# Tuning a minibinder against a putative nitroreductase

The surface this binder covers is a patchwork of helix and loop. An exposed isoleucine sits among charged side chains on a short helix, and two nearby loops each present a proline. It belongs to a putative NAD(P)H nitroreductase from Bacillales, and our 92-residue minibinder lies across it using its first two helices.

Target sequence: MTLSEVIKNRRSIQLYEDKPVPLDELKELLETAIWVPNHKMTEPWRFIFIQGDSRKHLAEINRKLNEKGTTLEEKKKHGEIAYQKIMDVPLFLMVVMNENPNMKLREEDYAATSCVVQNFSLLAWEKGIGMIWKTNQLTTNIEVRDTYGVKPGEKIAAMLQIGYPAKVPKERPRKQAKTLISEFH

Starting binder: MSKIYKKFSKFAQRELRWIVEAGKKAKASEFDFLIGKMRDLAKEAKIAYSKRFTDEDWKHFRKMMRKYMRELFKLLKEKRKKEANDDDDDDD

The two are predicted to dock like this:
């Protein structure tokens, strides 16, 4: 597959096969993924994998956040759905980054970290492994940070859900780049 | 104080101490971010624990937040004064 084909064919995957993900191979892909432009070579990122029984902590936090409804029965049902939604995911990768108090440097660090995430997603896709990048209430939650060792001064830049695709969604259209180009001569 | 609050309190003190230490090194213009982090801590504590902390727990937490916020604003005052003097030197 060409680089262009990988880029165009990659999909965000939310439904996964009940099949173990090769963690050691993914770690090797990270060694390649970190080769990104990075102003001042700050290298602000680090990586936390969550798999197996350790997902139960994340699932319990997600249950508590989603126990909503007008009755106790509804609250319990919605909580259980939220718990199982986490347990259906074979592997999580939290991409964590330092936050520089200087806004310009912080924005540059987030951009560089986002390049790492995208490189990783493309490398994984080439190996038949899909993922989705989540930025939801779990990424700011105190219990998630405390449970999985996110340090003071760090943010969870991405919560990646990772697995072999059970379903590959259809492509979604893009505006043609030519309609978005301005030229000055 | 509750067992869950005692654990949270240690976590919160680590976060707040980091913010104050970062403030010692930061420029005045960077304090909006640090103040924001303190406000985020309070917001996220409410989300996670609003029905799980006792009134005593919340009283203790509010006192802790006021203490660290005062320290941060004291640092900001010092930074603004120091940077105003540097700007007056006109060697920049």
């Amino acid at each position: 597959m060409t680089l262009s084909e990988v880029i165009k064919n990659r999909r965000s995957i939310q439904l996964y096969e009940d099949k173990p993900v090769p963690l050691d191979e993914l770690k090797e892909l990270l060694e390649t993924a970190i080769w990104v432009p990075n102003h001042k070579m700050t290298e602000p990122w680090r990586f936390i994998f969550i798999q197996g029984d350790s997902r139960k902590h994340l699932a319990e936090i997600n249950r508590k956040l989603n126990e909503k409804g007008t009755t106790l029965e509804e609250k319990k049902k919605h909580g259980e759905i939220a718990y199982q939604k986490i347990m259906d995911v074979p592997l999580f990768l939290m991409v964590v980054m330092n936050e520089n108090p200087n806004m310009k440097l912080r924005e540059e660090d987030y951009a560089a970290t986002s390049c790492v995430v995208q490189n990783f997603s493309l490398l994984a896709w080439e190996k038949g492994i899909g993922m989705i990048w989540k930025t939801n209430q779990l990424t700011t939650n105190i219990e998630v940070r405390d449970t999985y060792g996110v340090k003071p001064g760090e943010k969870i830049a991405a919560m990646l859900q990772i697995g072999y695709p059970a379903k590959v969604p259809k492509e979604r259209p893009r505006k043609q780049a030519k309609t978005l180009i301005s030229e000055f001569h | 104080m509750s067992k869950i609050y005692k654990k949270f309190s240690k976590f919160a003190q680590r976060e707040l101490r980091w913010i104050v230490e970062a403030g010692k090194k930061a420029k005045a213009s960077e304090f909006d971010f640090l103040i924001g982090k303190m406000r985020d801590l309070a917001k996220e504590a409410k989300i996670a624990y609003s029905k799980r902390f006792t009134d005593e727990d919340w009283k203790h937490f509010r006192k802790m937040m006021r203490k660290y916020m005062r320290e941060l604003f004291k640092l900001l005052k010092e930074k603004r004064k120091k940077e105003a003097n540097d700007d007056d030197d006109d060697d920049d």

Each trial mutates the working design, meaning the best one so far, and is compared with it. Every structure here, like every gain, loss or tie, is a computational estimate and not a measurement.

## Trial 1: E44L and Y49F

Problem: If the binder carries E44L and Y49F, does its predicted binding get stronger?

Solution: No, it weakens sharply. On binder helix 2, Glu44 hydrogen-bonds to the target's Thr140 and rests against its Ile142, while Tyr49 meets the target's Glu143. Both mutations strip away polar groups, and the variant has no reliable bound position. The lost hydrogen bond may matter, but either mutation could be responsible.

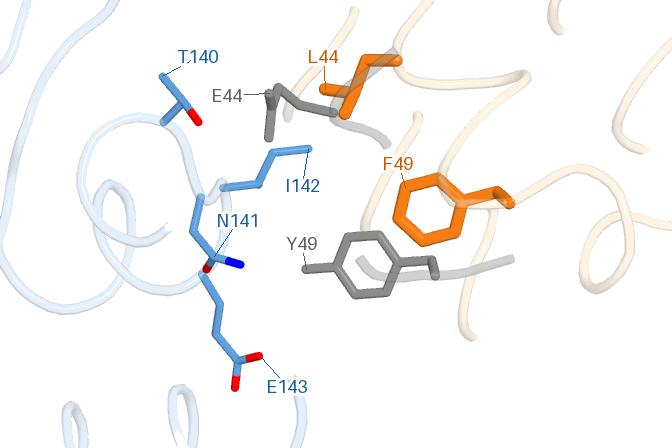
E44L and Y49F beside target Thr140, Ile142 and Glu143, with old side chains gray, new ones orange and target residues blue. Dashes in these pictures mark polar contacts in a single prediction; a bond that most other predictions lack is treated as absent in the text.

## Trial 2: F33N

Problem: What does F33N do to predicted affinity?

Solution: It lowers it greatly. The binder's Phe33, on helix 2, lies against target Glu99, Pro101 and Arg106. With asparagine there, no convincing complex emerges, probably because a small amide cannot replace the broad face that a ring offers a proline.

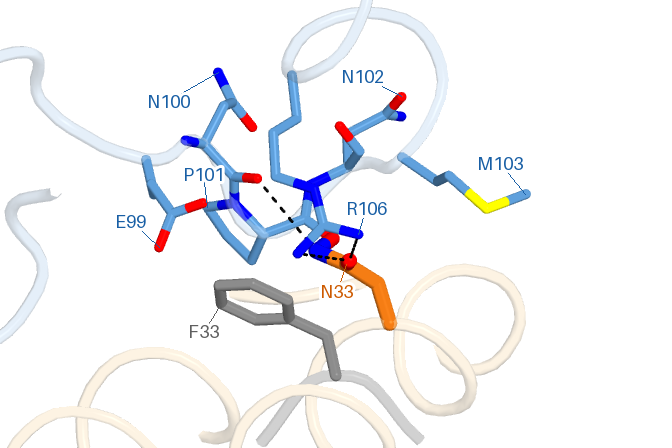
F33N beside target Glu99, Pro101 and Arg106.

## Trial 3: R14E, G36S and E44Q

Problem: R14E, G36S and E44Q: good idea or bad idea for binding?

Solution: Bad idea; predicted binding drops. Reversing the charge at binder position 14, on helix 1, removes a salt bridge to target Asp146. The binder's Gln44 still touches target Thr140 and Ile142 but loses the hydrogen bond, and position 36 has no lasting contact in either form. A new contact between binder Leu41 and target Ile142 apparently fails to compensate.

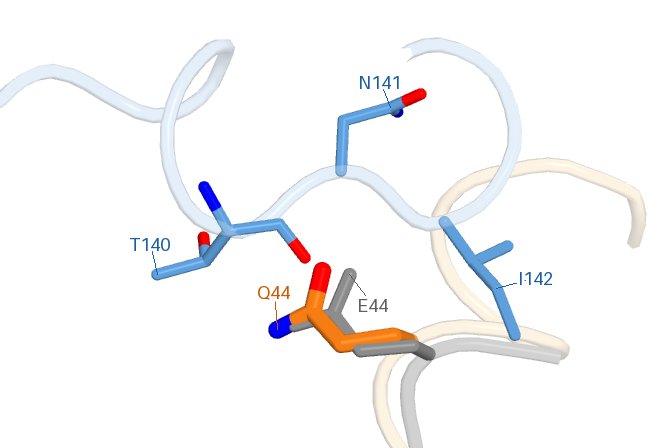
E44Q beside target Thr140, Asn141 and Ile142.

## Trial 4: F11H and A45V

Problem: Is the variant with F11H and A45V a stronger binder than the working design, or a weaker one?

Solution: Neither; it is predicted to bind about equally, and is not kept. On binder helix 1, Phe11 covers target Ile142, Arg145 and Asp146. Histidine reaches only Asp146 but hydrogen-bonds to it, perhaps offsetting the lost coverage. Binder Val45, like the alanine before it, just grazes target Ile142. Binder Lys7 also loses its salt bridge, and Glu44 its contact with that isoleucine.

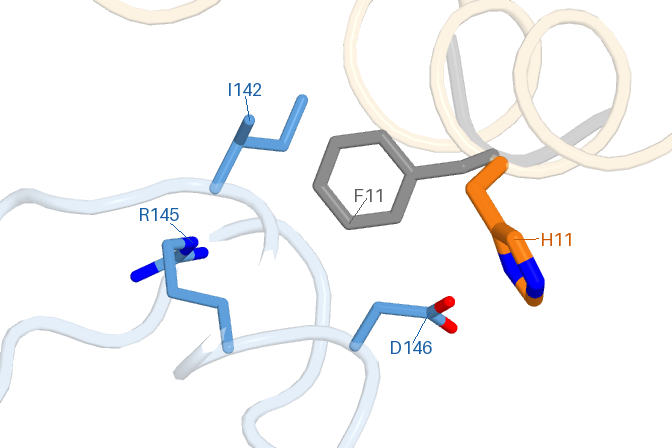
F11H beside target Ile142, Arg145 and Asp146.

## Trial 5: I4L and K7R

Problem: Would I4L and K7R strengthen binding?

Solution: Yes, modelled binding gets stronger, and both join the working design. Binder position 4 makes no steady contact before or after, while Arg7 keeps the salt bridge that lysine makes to target Asp146. Arginine's flat, forked tip may pair better with the carboxylate, but the contacts alone do not explain the gain or assign it to one mutation.

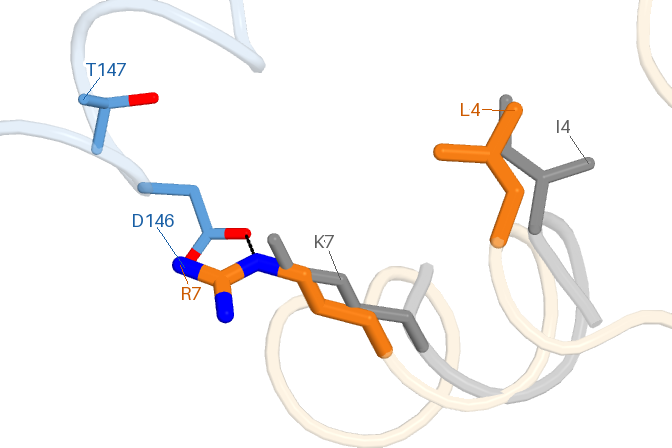
K7R and I4L, shown with target Asp146 and Thr147.

## Trial 6: E30F

Problem: How does E30F affect computed affinity?

Solution: It lowers it steeply. Glu30, on binder helix 2, sits against target Pro101 and Asn102 and hydrogen-bonds to the latter. The phenylalanine variant cannot be placed with confidence, suggesting that this spot needs a polar partner for the asparagine.

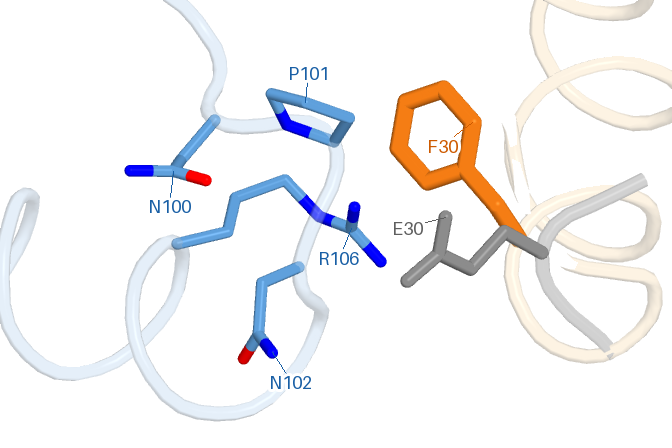
E30F beside target Pro101, Asn102 and Arg106.

## Trial 7: E15F

Problem: Is E15F a good move for binding or a bad one?

Solution: A bad one; predicted binding falls a long way. Glu15, on binder helix 1, forms a salt bridge with target Arg145 and leans on target Pro152. A ring might suit the proline, but it cannot supply the charge, which may be why the variant finds no dependable fit.

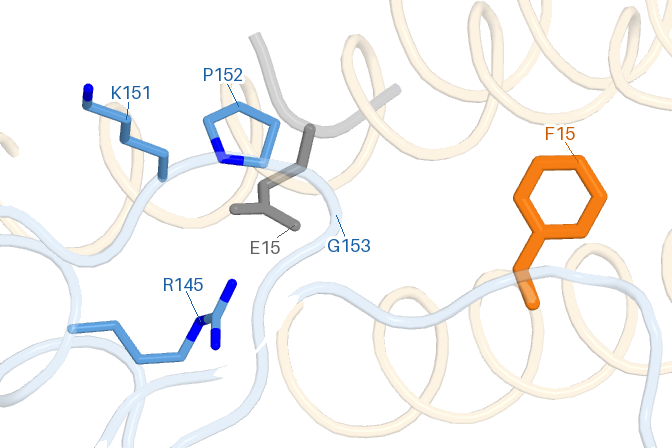
E15F overlaid on the working design's pose, beside target Arg145, Pro152 and Gly153.

## Trial 8: R7E and F11I

Problem: Do R7E and F11I make a stronger binder or a weaker one?

Solution: A weaker one, by prediction. Binder Glu7 gives up the salt bridge to target Asp146, whose charge it now shares. Binder Ile11 still meets target Ile142 and Asp146 but no longer reaches Arg145, and binder Glu44 slips off the target's Ile142. Any of these losses could contribute.

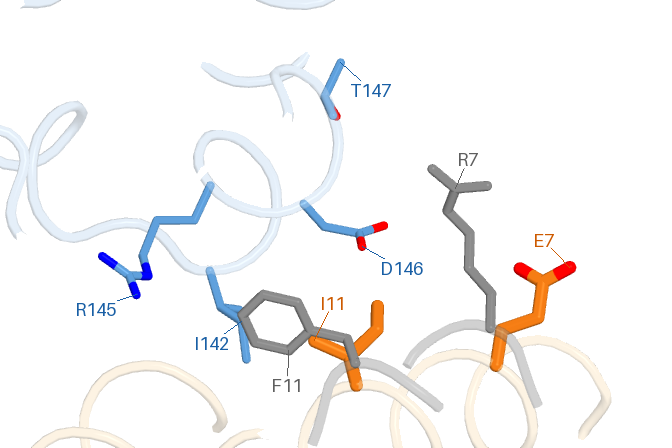
F11I and R7E beside target Ile142, Arg145, Asp146 and Thr147.

## Trial 9: F33H, K37N and A45M

Problem: With F33H, K37N and A45M, is the binder expected to hold on more tightly?

Solution: No, far more loosely. The mutations replace the binder's phenyl ring against target Pro101, remove its Lys37 salt bridge to target Glu99, and add bulk near target Ile142. No trustworthy pose remains. The result echoes F33N, though the three effects cannot be separated.

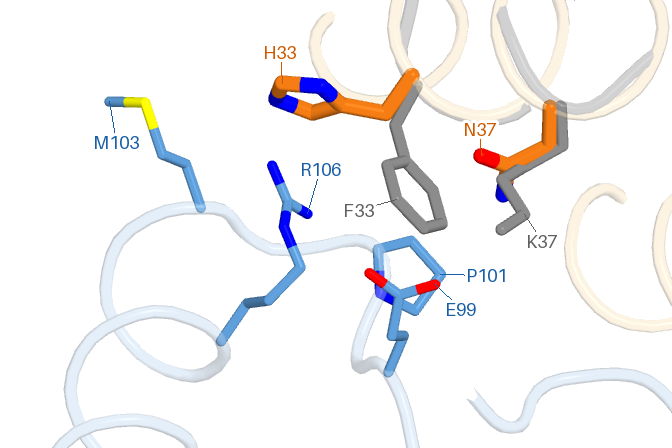
F33H and K37N overlaid on the working design's pose, beside target Glu99, Pro101 and Arg106.

## Trial 10: W18L, E30F and E44L

Problem: What happens to affinity with W18L, E30F and E44L?

Solution: Predicted affinity plunges. Trp18, on binder helix 1, spreads over target Pro152 and Gly153, and the two binder glutamates hydrogen-bond to target Asn102 and Thr140. The replacements offer neither the broad ring nor those bonds, and the binder's placement becomes uncertain. Since E30F is very costly alone, we learn little about the other two.

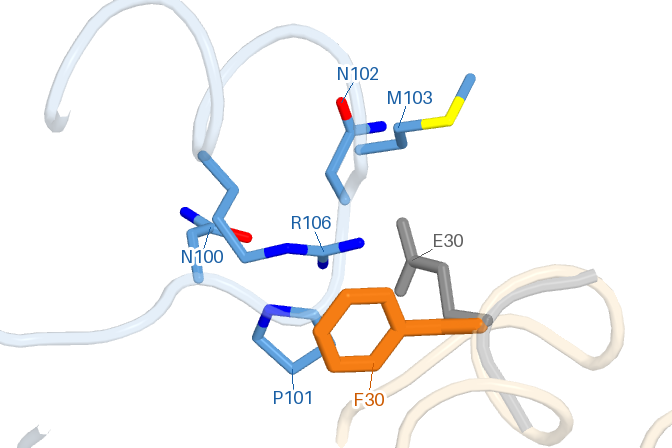
E30F overlaid on the working design's pose, beside target Pro101, Asn102 and Met103.

## Trial 11: F11Y

Problem: F11Y: good idea or bad idea?

Solution: Good idea; computed affinity rises, and Tyr11 enters the working design. It keeps phenylalanine's contacts with target Ile142, Arg145 and Asp146 and adds a hydrogen bond to Arg145. A hydroxyl is the only chemical difference, so that bond is the likely source of the gain.

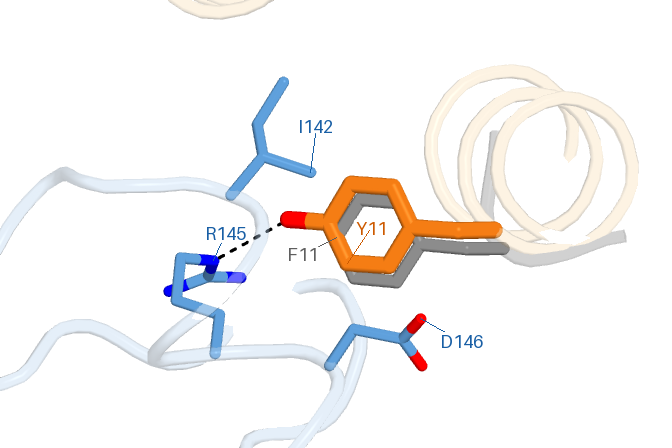
F11Y beside target Ile142, Arg145 and Asp146.

## Trial 12: F8W, E15W and R52N

Problem: Which better describes the variant with F8W, E15W and R52N: stronger or weaker?

Solution: Much weaker, as modelled. Beforehand, binder Phe8 touches target Ile142, while binder Glu15 and Arg52 form salt bridges with target Arg145 and Glu143, respectively. Afterward there is no well-defined complex. Losing two charge pairs is a plausible cause, consistent with E15F, and the bulky tryptophans may also crowd the interface.

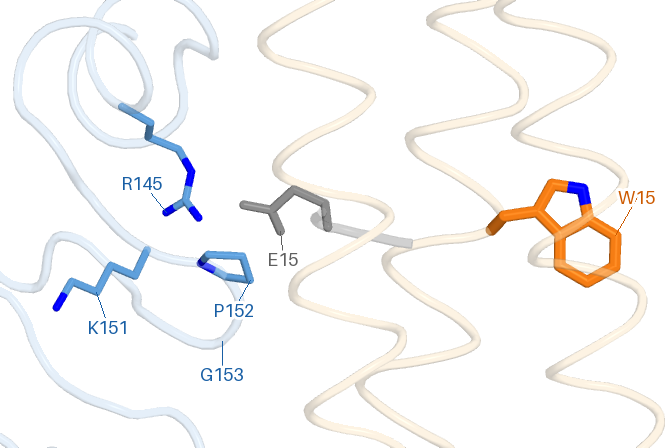
E15W overlaid on the working design's pose, beside target Arg145, Pro152 and Gly153.

## Trial 13: R14A and A26G

Problem: If the binder carries R14A and A26G, does binding improve?

Solution: No, predicted binding stays about the same, and the pair is not kept. Binder Ala14 loses the salt bridge to target Asp146 and only brushes target Pro152. Position 26, in a binder loop, has no steady contact either way. Binder Leu34 gains contact with target Pro101, while binder Glu30 loses its hydrogen bond. The bridge from position 14 looks dispensable, perhaps because binder Arg7 pairs with the same aspartate.

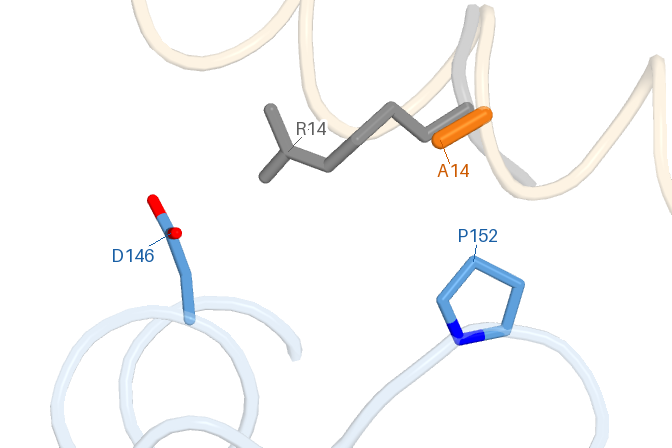
R14A with target Asp146 and Pro152.

## Trial 14: F8V, R14A and D86N

Problem: What do F8V, R14A and D86N do to predicted affinity?

Solution: They raise it, and all three join the working design. The smaller binder Val8 still meets target Ile142, Ala14 again gives up its salt bridge, and position 86, on binder helix 3, has no lasting target contact before or after.

Nearby, binder Arg7 gains a hydrogen bond to target Thr147, and binder Tyr11 settles against target Val150 and bonds to its backbone. Binder Arg52 also sheds a close like-charge approach to target Lys64. Smaller side chains may let helix 1 seat better, though no single mutation can claim the credit.

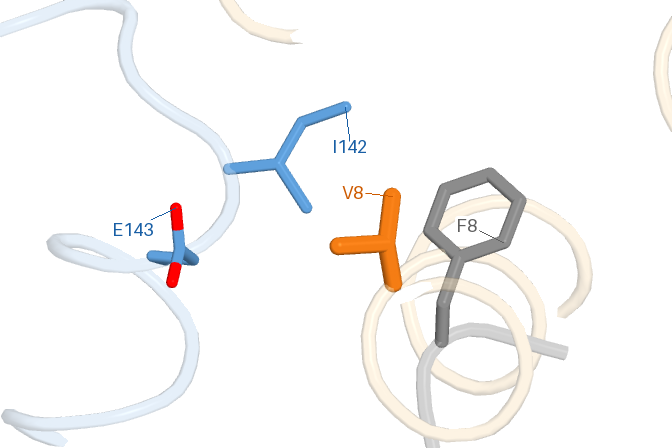
F8V beside target Ile142 and Glu143.

## Trial 15: F33E, E44H and A48W

Problem: Are F33E, E44H and A48W good or bad for binding?

Solution: Bad; modelled binding drops heavily. An acid replaces the binder's Phe33 ring beside target Glu99, inviting repulsion. Histidine displaces binder Glu44, which by now hydrogen-bonds to target Thr140 and Asn141, and tryptophan goes where binder Ala48 skims target Leu65 and Asn141. With no credible pose to inspect, all three remain suspects.

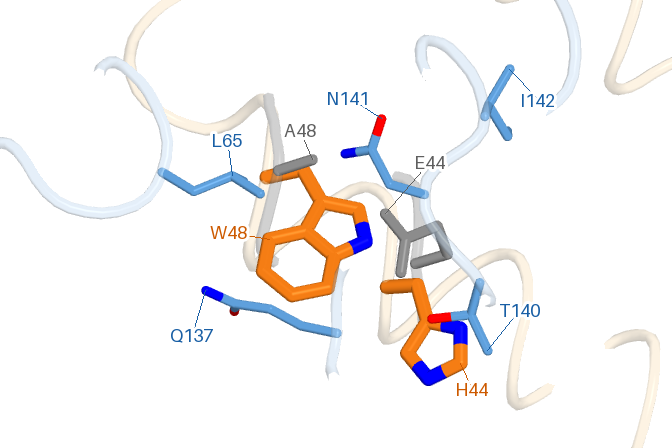
E44H and A48W beside target Leu65, Gln137, Thr140 and Asn141.

## Trial 16: E30I and R52N

Problem: Do E30I and R52N give a stronger binder than the working design, or a weaker one?

Solution: A far weaker one is predicted. Binder Ile30 keeps contact with target Pro101 but lets go of Asn102. Binder Asn52 loses the salt bridge to target Glu143 and scarcely reaches target Lys64, while binder Tyr11 no longer nestles against target Val150. Losing polar links at both ends of the helix 2 contact probably contributes.

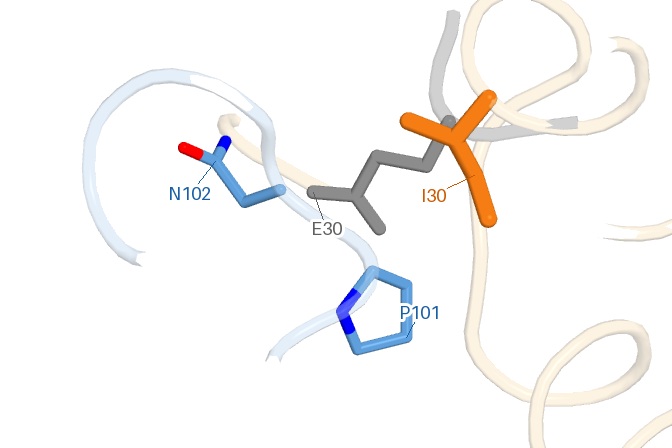
E30I beside target Pro101 and Asn102.

## The resulting design

The best design comes from trial 14 and carries I4L, K7R, F8V, F11Y, R14A and D86N. It is predicted to bind far better than the starting binder, with a confidently modelled interface.

Final sequence: MSKLYKRVSKYAQAELRWIVEAGKKAKASEFDFLIGKMRDLAKEAKIAYSKRFTDEDWKHFRKMMRKYMRELFKLLKEKRKKEANNDDDDDD

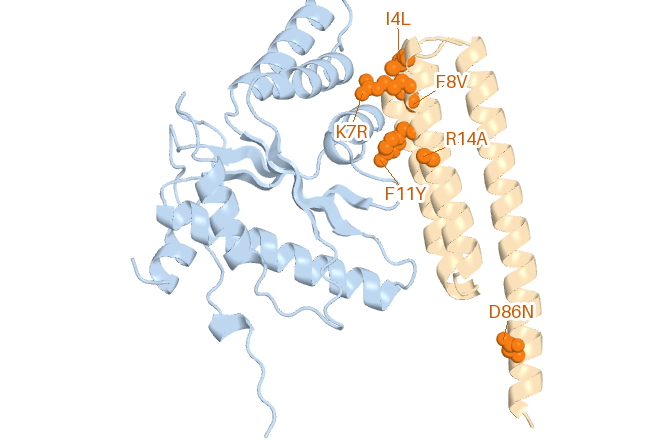
The whole final complex, with the target pale blue, the binder pale orange and side chains that differ from the start as orange spheres.

## What this target wants from a binder

On binder helix 1, the predictions favor a positive charge at position 7, facing target Asp146, and glutamate at 15, facing target Arg145. Tyrosine does best among the residues tried at 11, combining a ring's coverage with hydrogen bonds. Valine suffices at 8 and alanine at 14. Binder Trp18 covers target Pro152 and Gly153, though it is never tested alone.

On helix 2, they favor phenylalanine at 33, against target Pro101, and glutamate at 30, beside target Asn102. Evidence from combined mutations also supports keeping binder Lys37 for target Glu99, binder Glu44 for target Thr140 and Asn141, and binder Tyr49 and Arg52 for target Glu143.

The predictions argue against hydrophobic replacements for the binder's glutamates at 15, 30 and 44, polar replacements at 33, and probably acids at 7 or 14. They favor keeping the main charge pairs and making modest adjustments along helix 1.